Q: A tryptophan sits on a strand of this site, among other aromatic residues and several loops. The target is a RelE/ParE family toxin from a type II toxin-antitoxin system of Acetomicrobium, and the binder is a 75-residue minibinder.

Target: MLIYVLIYEDVFSVYALEKDDGSCDIAELLDISYSKNKEDGNLRAAMVRRIQGLAKGNLPISNVHHSIDKDIWQISSGKYRLLYFYDAGRRIICTHYFVKEKDKTPRKEINKAQKHRDDYFKAKKENTIRFKD

Starting binder: MSMLEKWEKLSAEEVAKLAEAAFSDPRDLKSLKKVLLEIGFSKEEAKEMLRAIKKSGEGPLQALYNYFAEKKAAQ

Folding the sequences together gives this model.
């Protein structure tokens, strides 16, 4: 069973995967109390604002928001990269975030997001997803 | 199938196409209309949706969401 927690709701409802230990990496990214310093706090706050804009249906394509594959999208804030995909019912499903190291977006991160998407739709078909609001 | 039913039953793929068009250039209503027709709205339905977007002054997805929320409340 996959468990998704509600991050923010407007035109779209934005969800993120809850891990087996009950934690949610995306929720932690978006919590500015986890900031290491002022600049890190600014990067997290910018990501929060971008998630809110996305949920309102108002986050145009730019250097910080674009598709990185046919059905996988990326939002950036400095070193932070958040990947997501769309579902029916105006749900936005965040797969994970990662920290940009050095080079291009690694193929492994795209593959990871695609596997999460496949697992999501399989669980949806089997009716084994729980959405926590 | 009614216009509202089509909207509420949009698949993940259809939503992604609509979002891509709306986020690429929110003022390019020709491209948006093309996507609406491709995902199954009639020519008349698409024209009505574009009129709602123009009247709203908001981004296309917000405008359409509000339009269909109002339509649902009226049924």
């Amino acid at each position: 069973m996959l468990i998704y927690v509600l991050i923010y709701e407007d035109v779209f409802s934005v969800y993120a995967l809850e891990k087996d230990d009950g934690s949610c990496d995306i929720a932690e990214l978006l919590d500015i109390s986890y900031s290491k310093n002022k600049e890190d706090g600014n990067l997290r706050a910018a990501m929060v604002r971008r998630i809110q804009g996305l949920a309102k249906g108002n986050l145009p394509i730019s250097n910080v928001h674009h598709s990185i594959d046919k059905d996988i999208w990326q939002i950036s804030s400095g070193k932070y990269r958040l990947l997501y995909f769309y579902d029916a019912g105006r749900r936005i499903i965040c797969t994970h975030y990662f920290v940009k190291e050095k080079d291009k977006t690694p193929r492994k991160e795209i593959n990871k997001a695609q596997k999460h998407r496949d697992d999501y739709f399989k669980a949806k078909k089997e009716n084994t997803i729980r959405f926590k609001d | 199938m009614s216009m509202l039913e089509k909207w509420e039953k949009l698949s993940a793929e259809e939503v992604a196409k609509l979002a891509e068009a709306a986020f690429s250039d929110p003022r390019d209503l020709k491209s948006l209309k093309k996507v609406l027709l491709e995902i199954g709205f009639s020519k008349e339905e698409a024209k009505e949706m574009l009129r709602a977007i123009k009247k709203s002054g908001e981004g296309p997805l917000q405008a359409l969401y509000n339009y269909f929320a109002e339509k649902k409340a009226a049924q």

How should I read the results?

A: All structures and outcomes here are computed rather than measured, and real binding may differ. Each round compares one mutation with the reference, the best design so far.

Q: Binder F23, in helix 2, lies against target L54, G57, N58, L59, P60, H65 and W73, with a backbone hydrogen bond to target I61. Could F23→K give a tighter hold?

A: No, the predicted hold is far looser. The variant has no reliable placement on the target. Lysine probably cannot replace a broad ring in this largely nonpolar pocket, where burying a charge would be costly.

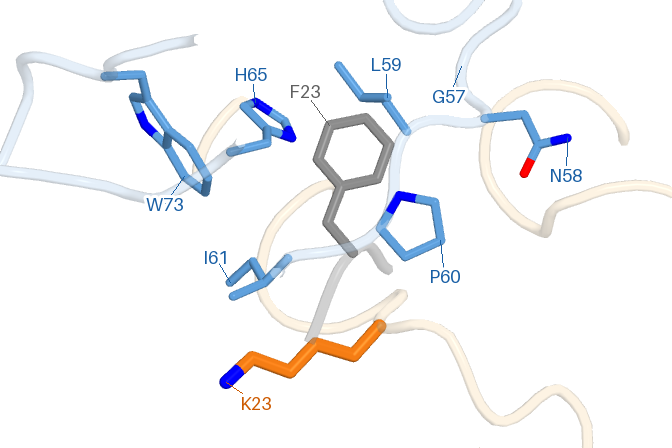
F23→K is overlaid on the reference pose, with the old side chain gray, the new one orange, and target residues including L59, P60, H65 and W73 blue. Only one of the repeated predictions is pictured each time, with dashes for its possible hydrogen bonds; only those that persist from model to model count as bonds in the text.

Q: Binder A19, also in helix 2, rests on target Y86. Is A19→Q affinity-enhancing, affinity-reducing or neutral?

A: Strongly affinity-reducing, by prediction. No convincing bound arrangement emerges. Alanine likely lets the helix sit close to the tyrosine, leaving too little room for glutamine.

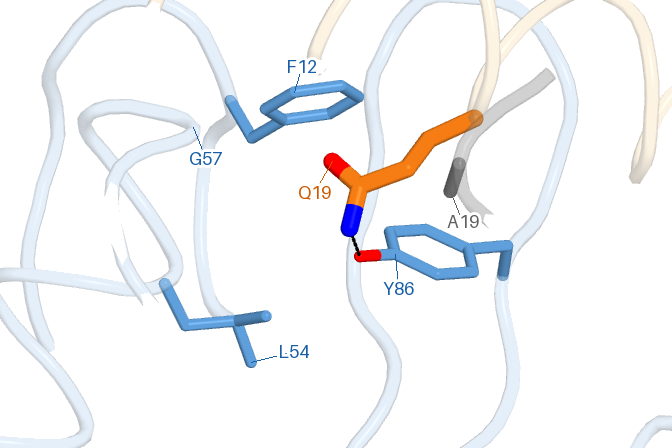
A19→Q is shown with target F12, L54, G57 and Y86.

Q: Binder S11, in a loop, only grazes target A88. Suppose S11→W were introduced: what would happen to binding?

A: It would be expected to weaken greatly. The binder's position becomes uncertain. The bulky indole may not fit at this edge, or may disturb the turn into helix 2.

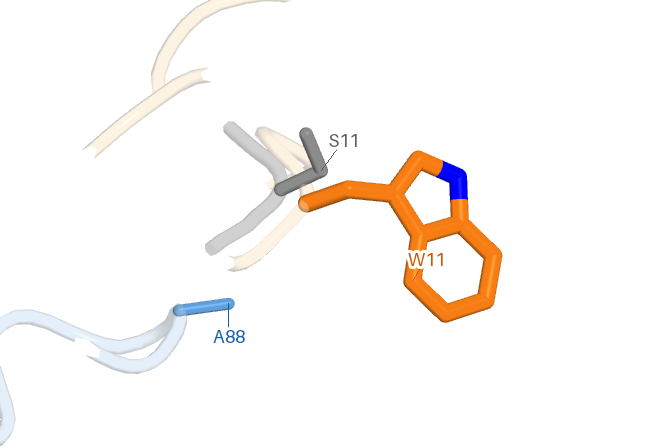
S11→W appears beside target A88.

Q: Its loop neighbour L10 brushes target A88 and G89. What happens to binding with L10→H?

A: It is predicted to go down sharply. Histidine still skims target A88, so the contacts hardly explain the drop. Leucine may support the binder's own fold in a way a polar ring cannot.

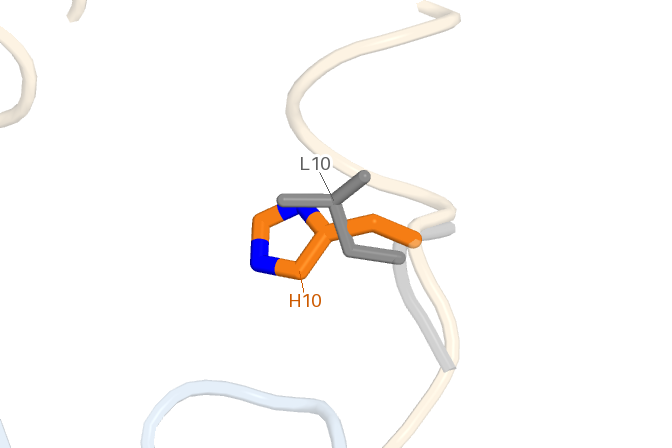
L10→H is seen close up, with no target residue near enough to draw.

Q: Binder G59 is a loop residue with no consistent target contact. Your verdict on G59→A: tighter, looser or the same?

A: Much tighter in the prediction, so G59→A enters the reference. The new methyl group meets target N58. It plausibly fills a small gap, and alanine may also make the loop less flexible.

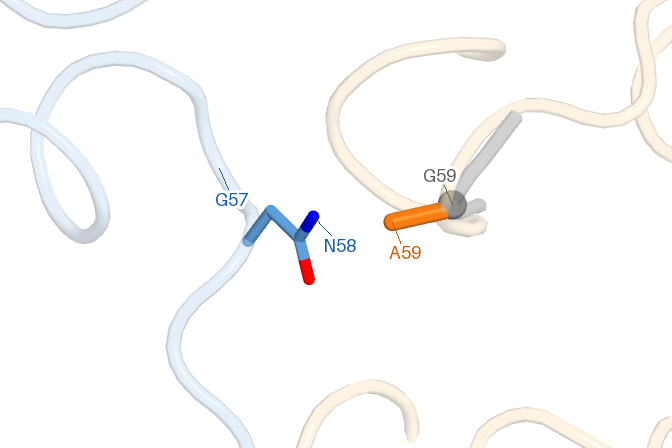
G59→A is drawn with target G57 and N58.

Q: Back at binder A19, which sits against target Y86, could A19→K tighten the hold?

A: No, the modelled hold is much looser, with no dependable docking. Glutamine and lysine are both long and polar, so the likely problem is crowding or buried polarity rather than charge alone.

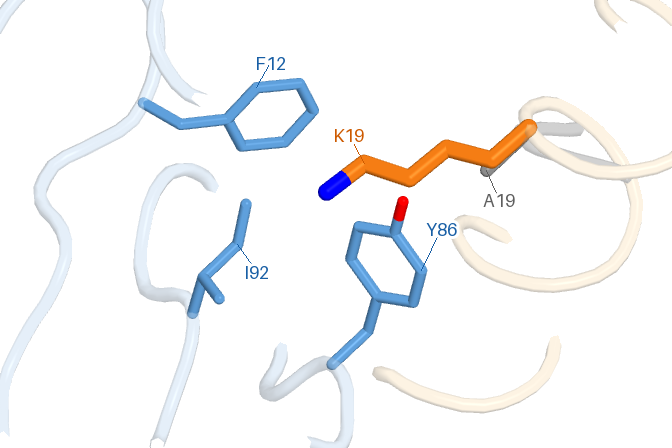
A19→K is laid onto the reference pose near target F12, Y86 and I92.

Q: Binder Y65, in helix 5, contacts target V11, F12 and R90. It hydrogen-bonds to the backbone of target G89, and its own backbone bonds to R90. How would you classify Y65→L?

A: As strongly affinity-reducing in the prediction. Leucine keeps target V11 and R90 but loses F12 and both hydrogen bonds. These loops seem to suit tyrosine's combination of a flat ring and a polar tip.

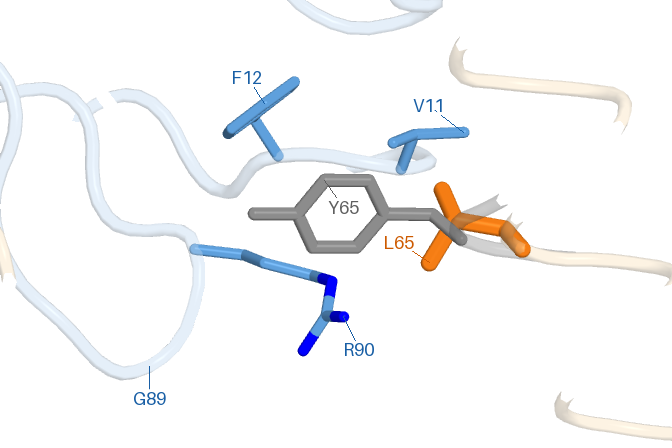
Y65→L is shown among target V11, F12, G89 and R90.

Q: Binder A59 now touches target N58 from its loop. If A59→H were introduced, what would binding do?

A: It would weaken greatly, according to the prediction, and the complex has no trustworthy geometry. Since alanine beats both glycine and histidine, the space probably takes a methyl group but not this ring.

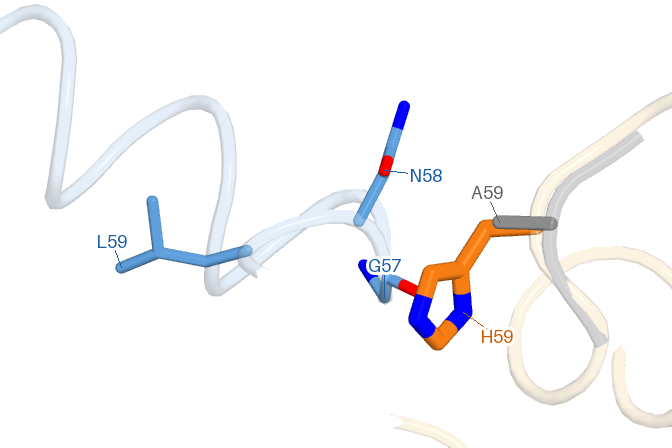
A59→H is superimposed on the reference pose beside target G57, N58 and L59.

Q: Binder A12, in helix 2, nestles against target D87 and F121. What happens to binding in the A12→D variant?

A: Computed binding falls steeply, and no clear pose remains. Aspartate would put a negative charge beside another aspartate and a nonpolar ring, likely causing repulsion and a costly loss of surrounding water.

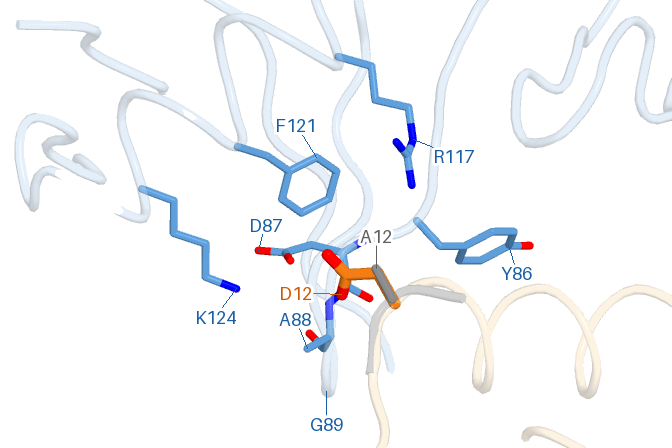
A12→D is placed on the reference pose, with target residues including D87, R117 and F121.

Q: Binder E20, further along helix 2, leans on target W73. Could E20→F give a firmer grip?

A: Yes, a firmer grip is predicted, and E20→F joins G59→A in the reference. Phenylalanine keeps target W73 and also reaches I61 and S67. A nonpolar side chain probably suits this patch better than a carboxylate.

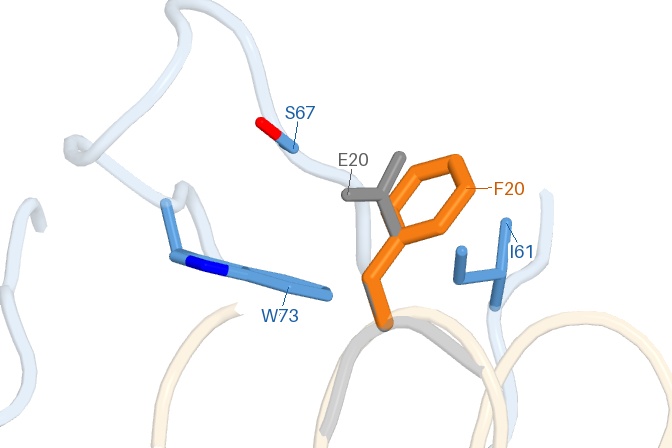
E20→F appears with target I61, S67 and W73.

Q: Binder S11 still makes only glancing contact with target A88. Is S11→T enhancing, reducing or neutral for affinity?

A: Neutral, as modelled, so serine stays. Threonine touches target A88 just as lightly. Set beside the tryptophan result, this suggests the loop prefers a small residue, perhaps one with a hydroxyl.

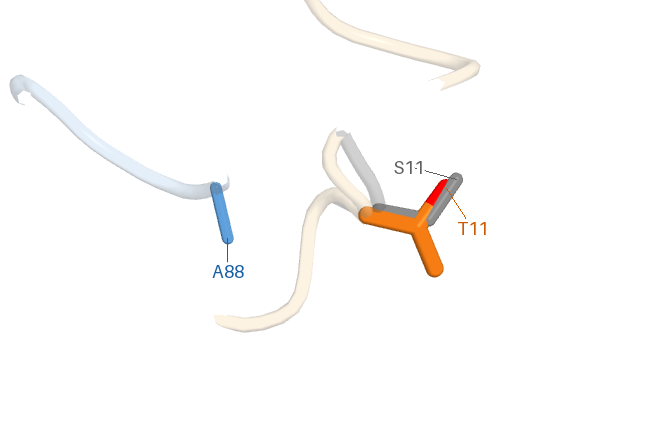
S11→T is drawn next to target A88.

Q: In the current reference, binder A16 in helix 2 scarcely reaches target W73 and Y86. Suppose A16→N were made: how would binding respond?

A: It would be expected to improve, and A16→N is carried forward. Asparagine lies against target D71 and hydrogen-bonds to W73 and the backbone of K70. Its short amide can both donate and accept hydrogen bonds, which likely engages polar groups that alanine cannot.

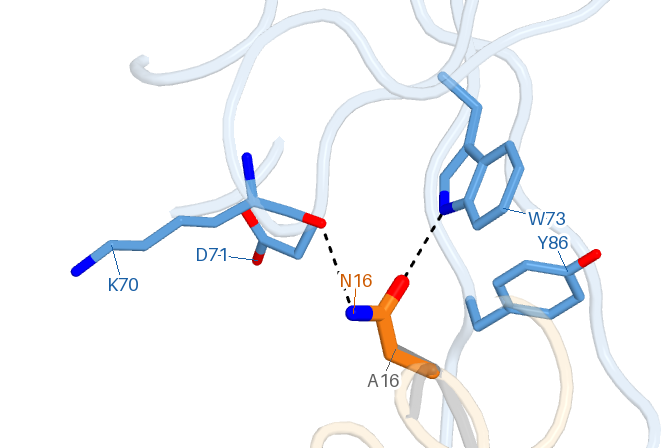
A16→N is shown with target K70, D71, W73 and Y86.

Q: Binder F20 covers target I61, S67 and W73. What happens to binding with F20→V?

A: It is predicted to stay put, so the reference keeps phenylalanine. Valine contacts only target W73. The earlier gain may therefore owe more to replacing glutamate with something nonpolar than to the ring's extra reach.

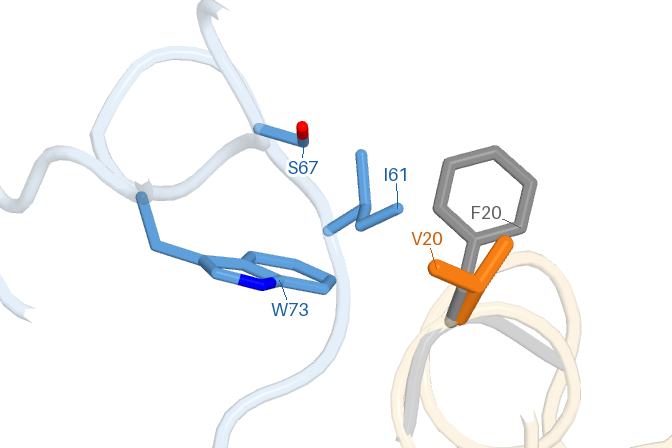
F20→V is pictured against target I61, S67 and W73.

Q: Binder L10 remains at the fringe of target A88 and G89. Is L10→M tighter, looser or the same?

A: About the same in the prediction, and leucine stays. Methionine makes the same faint contacts. Unlike histidine, it may preserve a hydrophobic role within the binder.

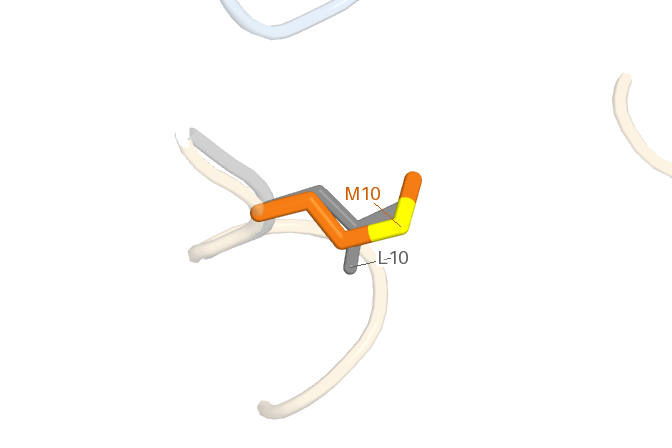
L10→M is shown without target residues, none being close enough to draw.

Q: Binder Y65 lies against target V11, F12 and R90 and bonds to the G89 backbone. Could Y65→I strengthen the hold?

A: No, a looser hold is expected. Isoleucine still touches target V11, F12 and R90, but the hydrogen bond is gone. Both aliphatic replacements lose that bond, which points to the hydroxyl, though its contribution cannot be separated from the ring's.

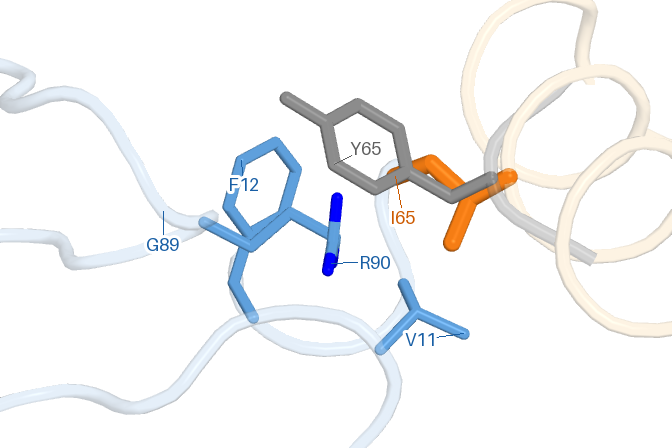
Y65→I appears among target V11, F12, G89 and R90.

Q: Binder L61, in helix 5, sits on target F12 and G57. How would you classify L61→I?

A: Neutral for predicted affinity, so leucine is retained. Isoleucine keeps both partners. Elsewhere, binder V15 gains contact with target F12, while binder N16 loses its bond to target K70, binder F23 loses target N58, and binder P26 loses target P60. The different branching may shift the binder slightly at little net cost.

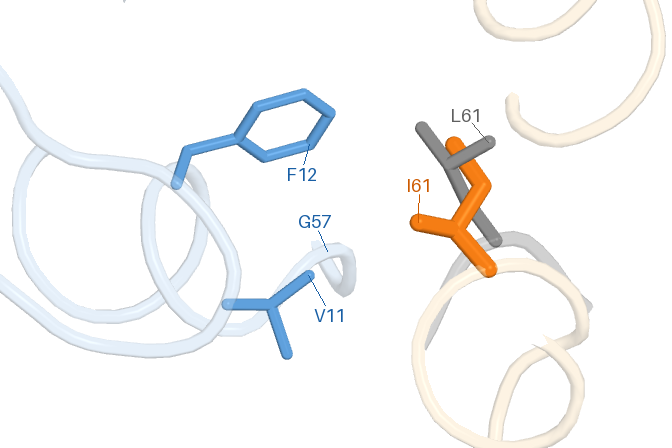
Binder L61→I is drawn with target V11, F12 and G57.

Q: Binder S24, in helix 2, just skims target I61. Suppose S24→A were introduced: what would happen?

A: Little change in binding is expected, and serine stays. Alanine is equally marginal against target I61, suggesting that the hydroxyl adds little here.

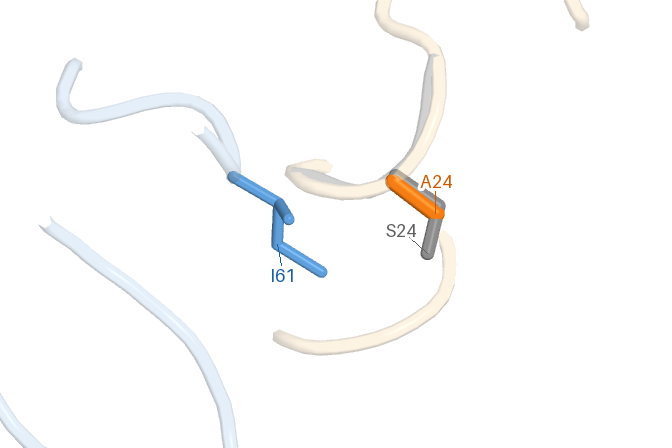
S24→A is shown beside target I61.

Q: Which design comes out best overall?

A: The one carrying A16→N/E20→F/G59→A. It is predicted to bind far better than the start, with a confidently modelled interface.

Final binder: MSMLEKWEKLSAEEVNKLAFAAFSDPRDLKSLKKVLLEIGFSKEEAKEMLRAIKKSGEAPLQALYNYFAEKKAAQ

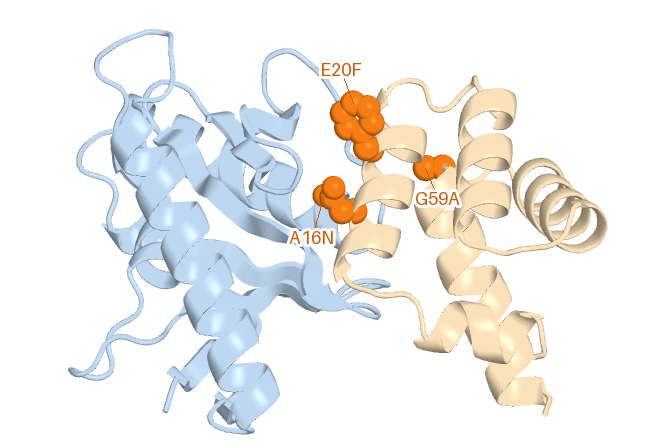
The whole final complex has the target in pale blue and the binder in pale orange, with side chains that differ from the start as orange spheres.

Q: What does this target want from a binder?

A: The predictions favor a close, mostly nonpolar fit from helices 2 and 5, with aromatic anchors. Binder F23 fills the pocket lined by target L59, P60, H65 and W73, while binder Y65 meets target V11, F12 and R90 and bonds to the G89 backbone. Binder position 61 takes leucine or isoleucine against target F12.

They favor alanine where space appears limited: at binder 12 against target D87 and F121, at 19 against target Y86, and at 59 against target N58. Around target W73, they favor a hydrogen-bonding asparagine at binder 16 and a nonpolar residue, phenylalanine or valine, at 20. Binder V15, P26 and Q62 also make contact, but their preferences are untested.

At the binder's edge, positions 10, 11 and 24 tolerate conservative changes, though light contact does not make a position free to vary. The predictions disfavor histidine at 10, tryptophan at 11, lysine at 23, aliphatic replacements for Y65, and larger polar or charged residues in place of the closely fitted alanines.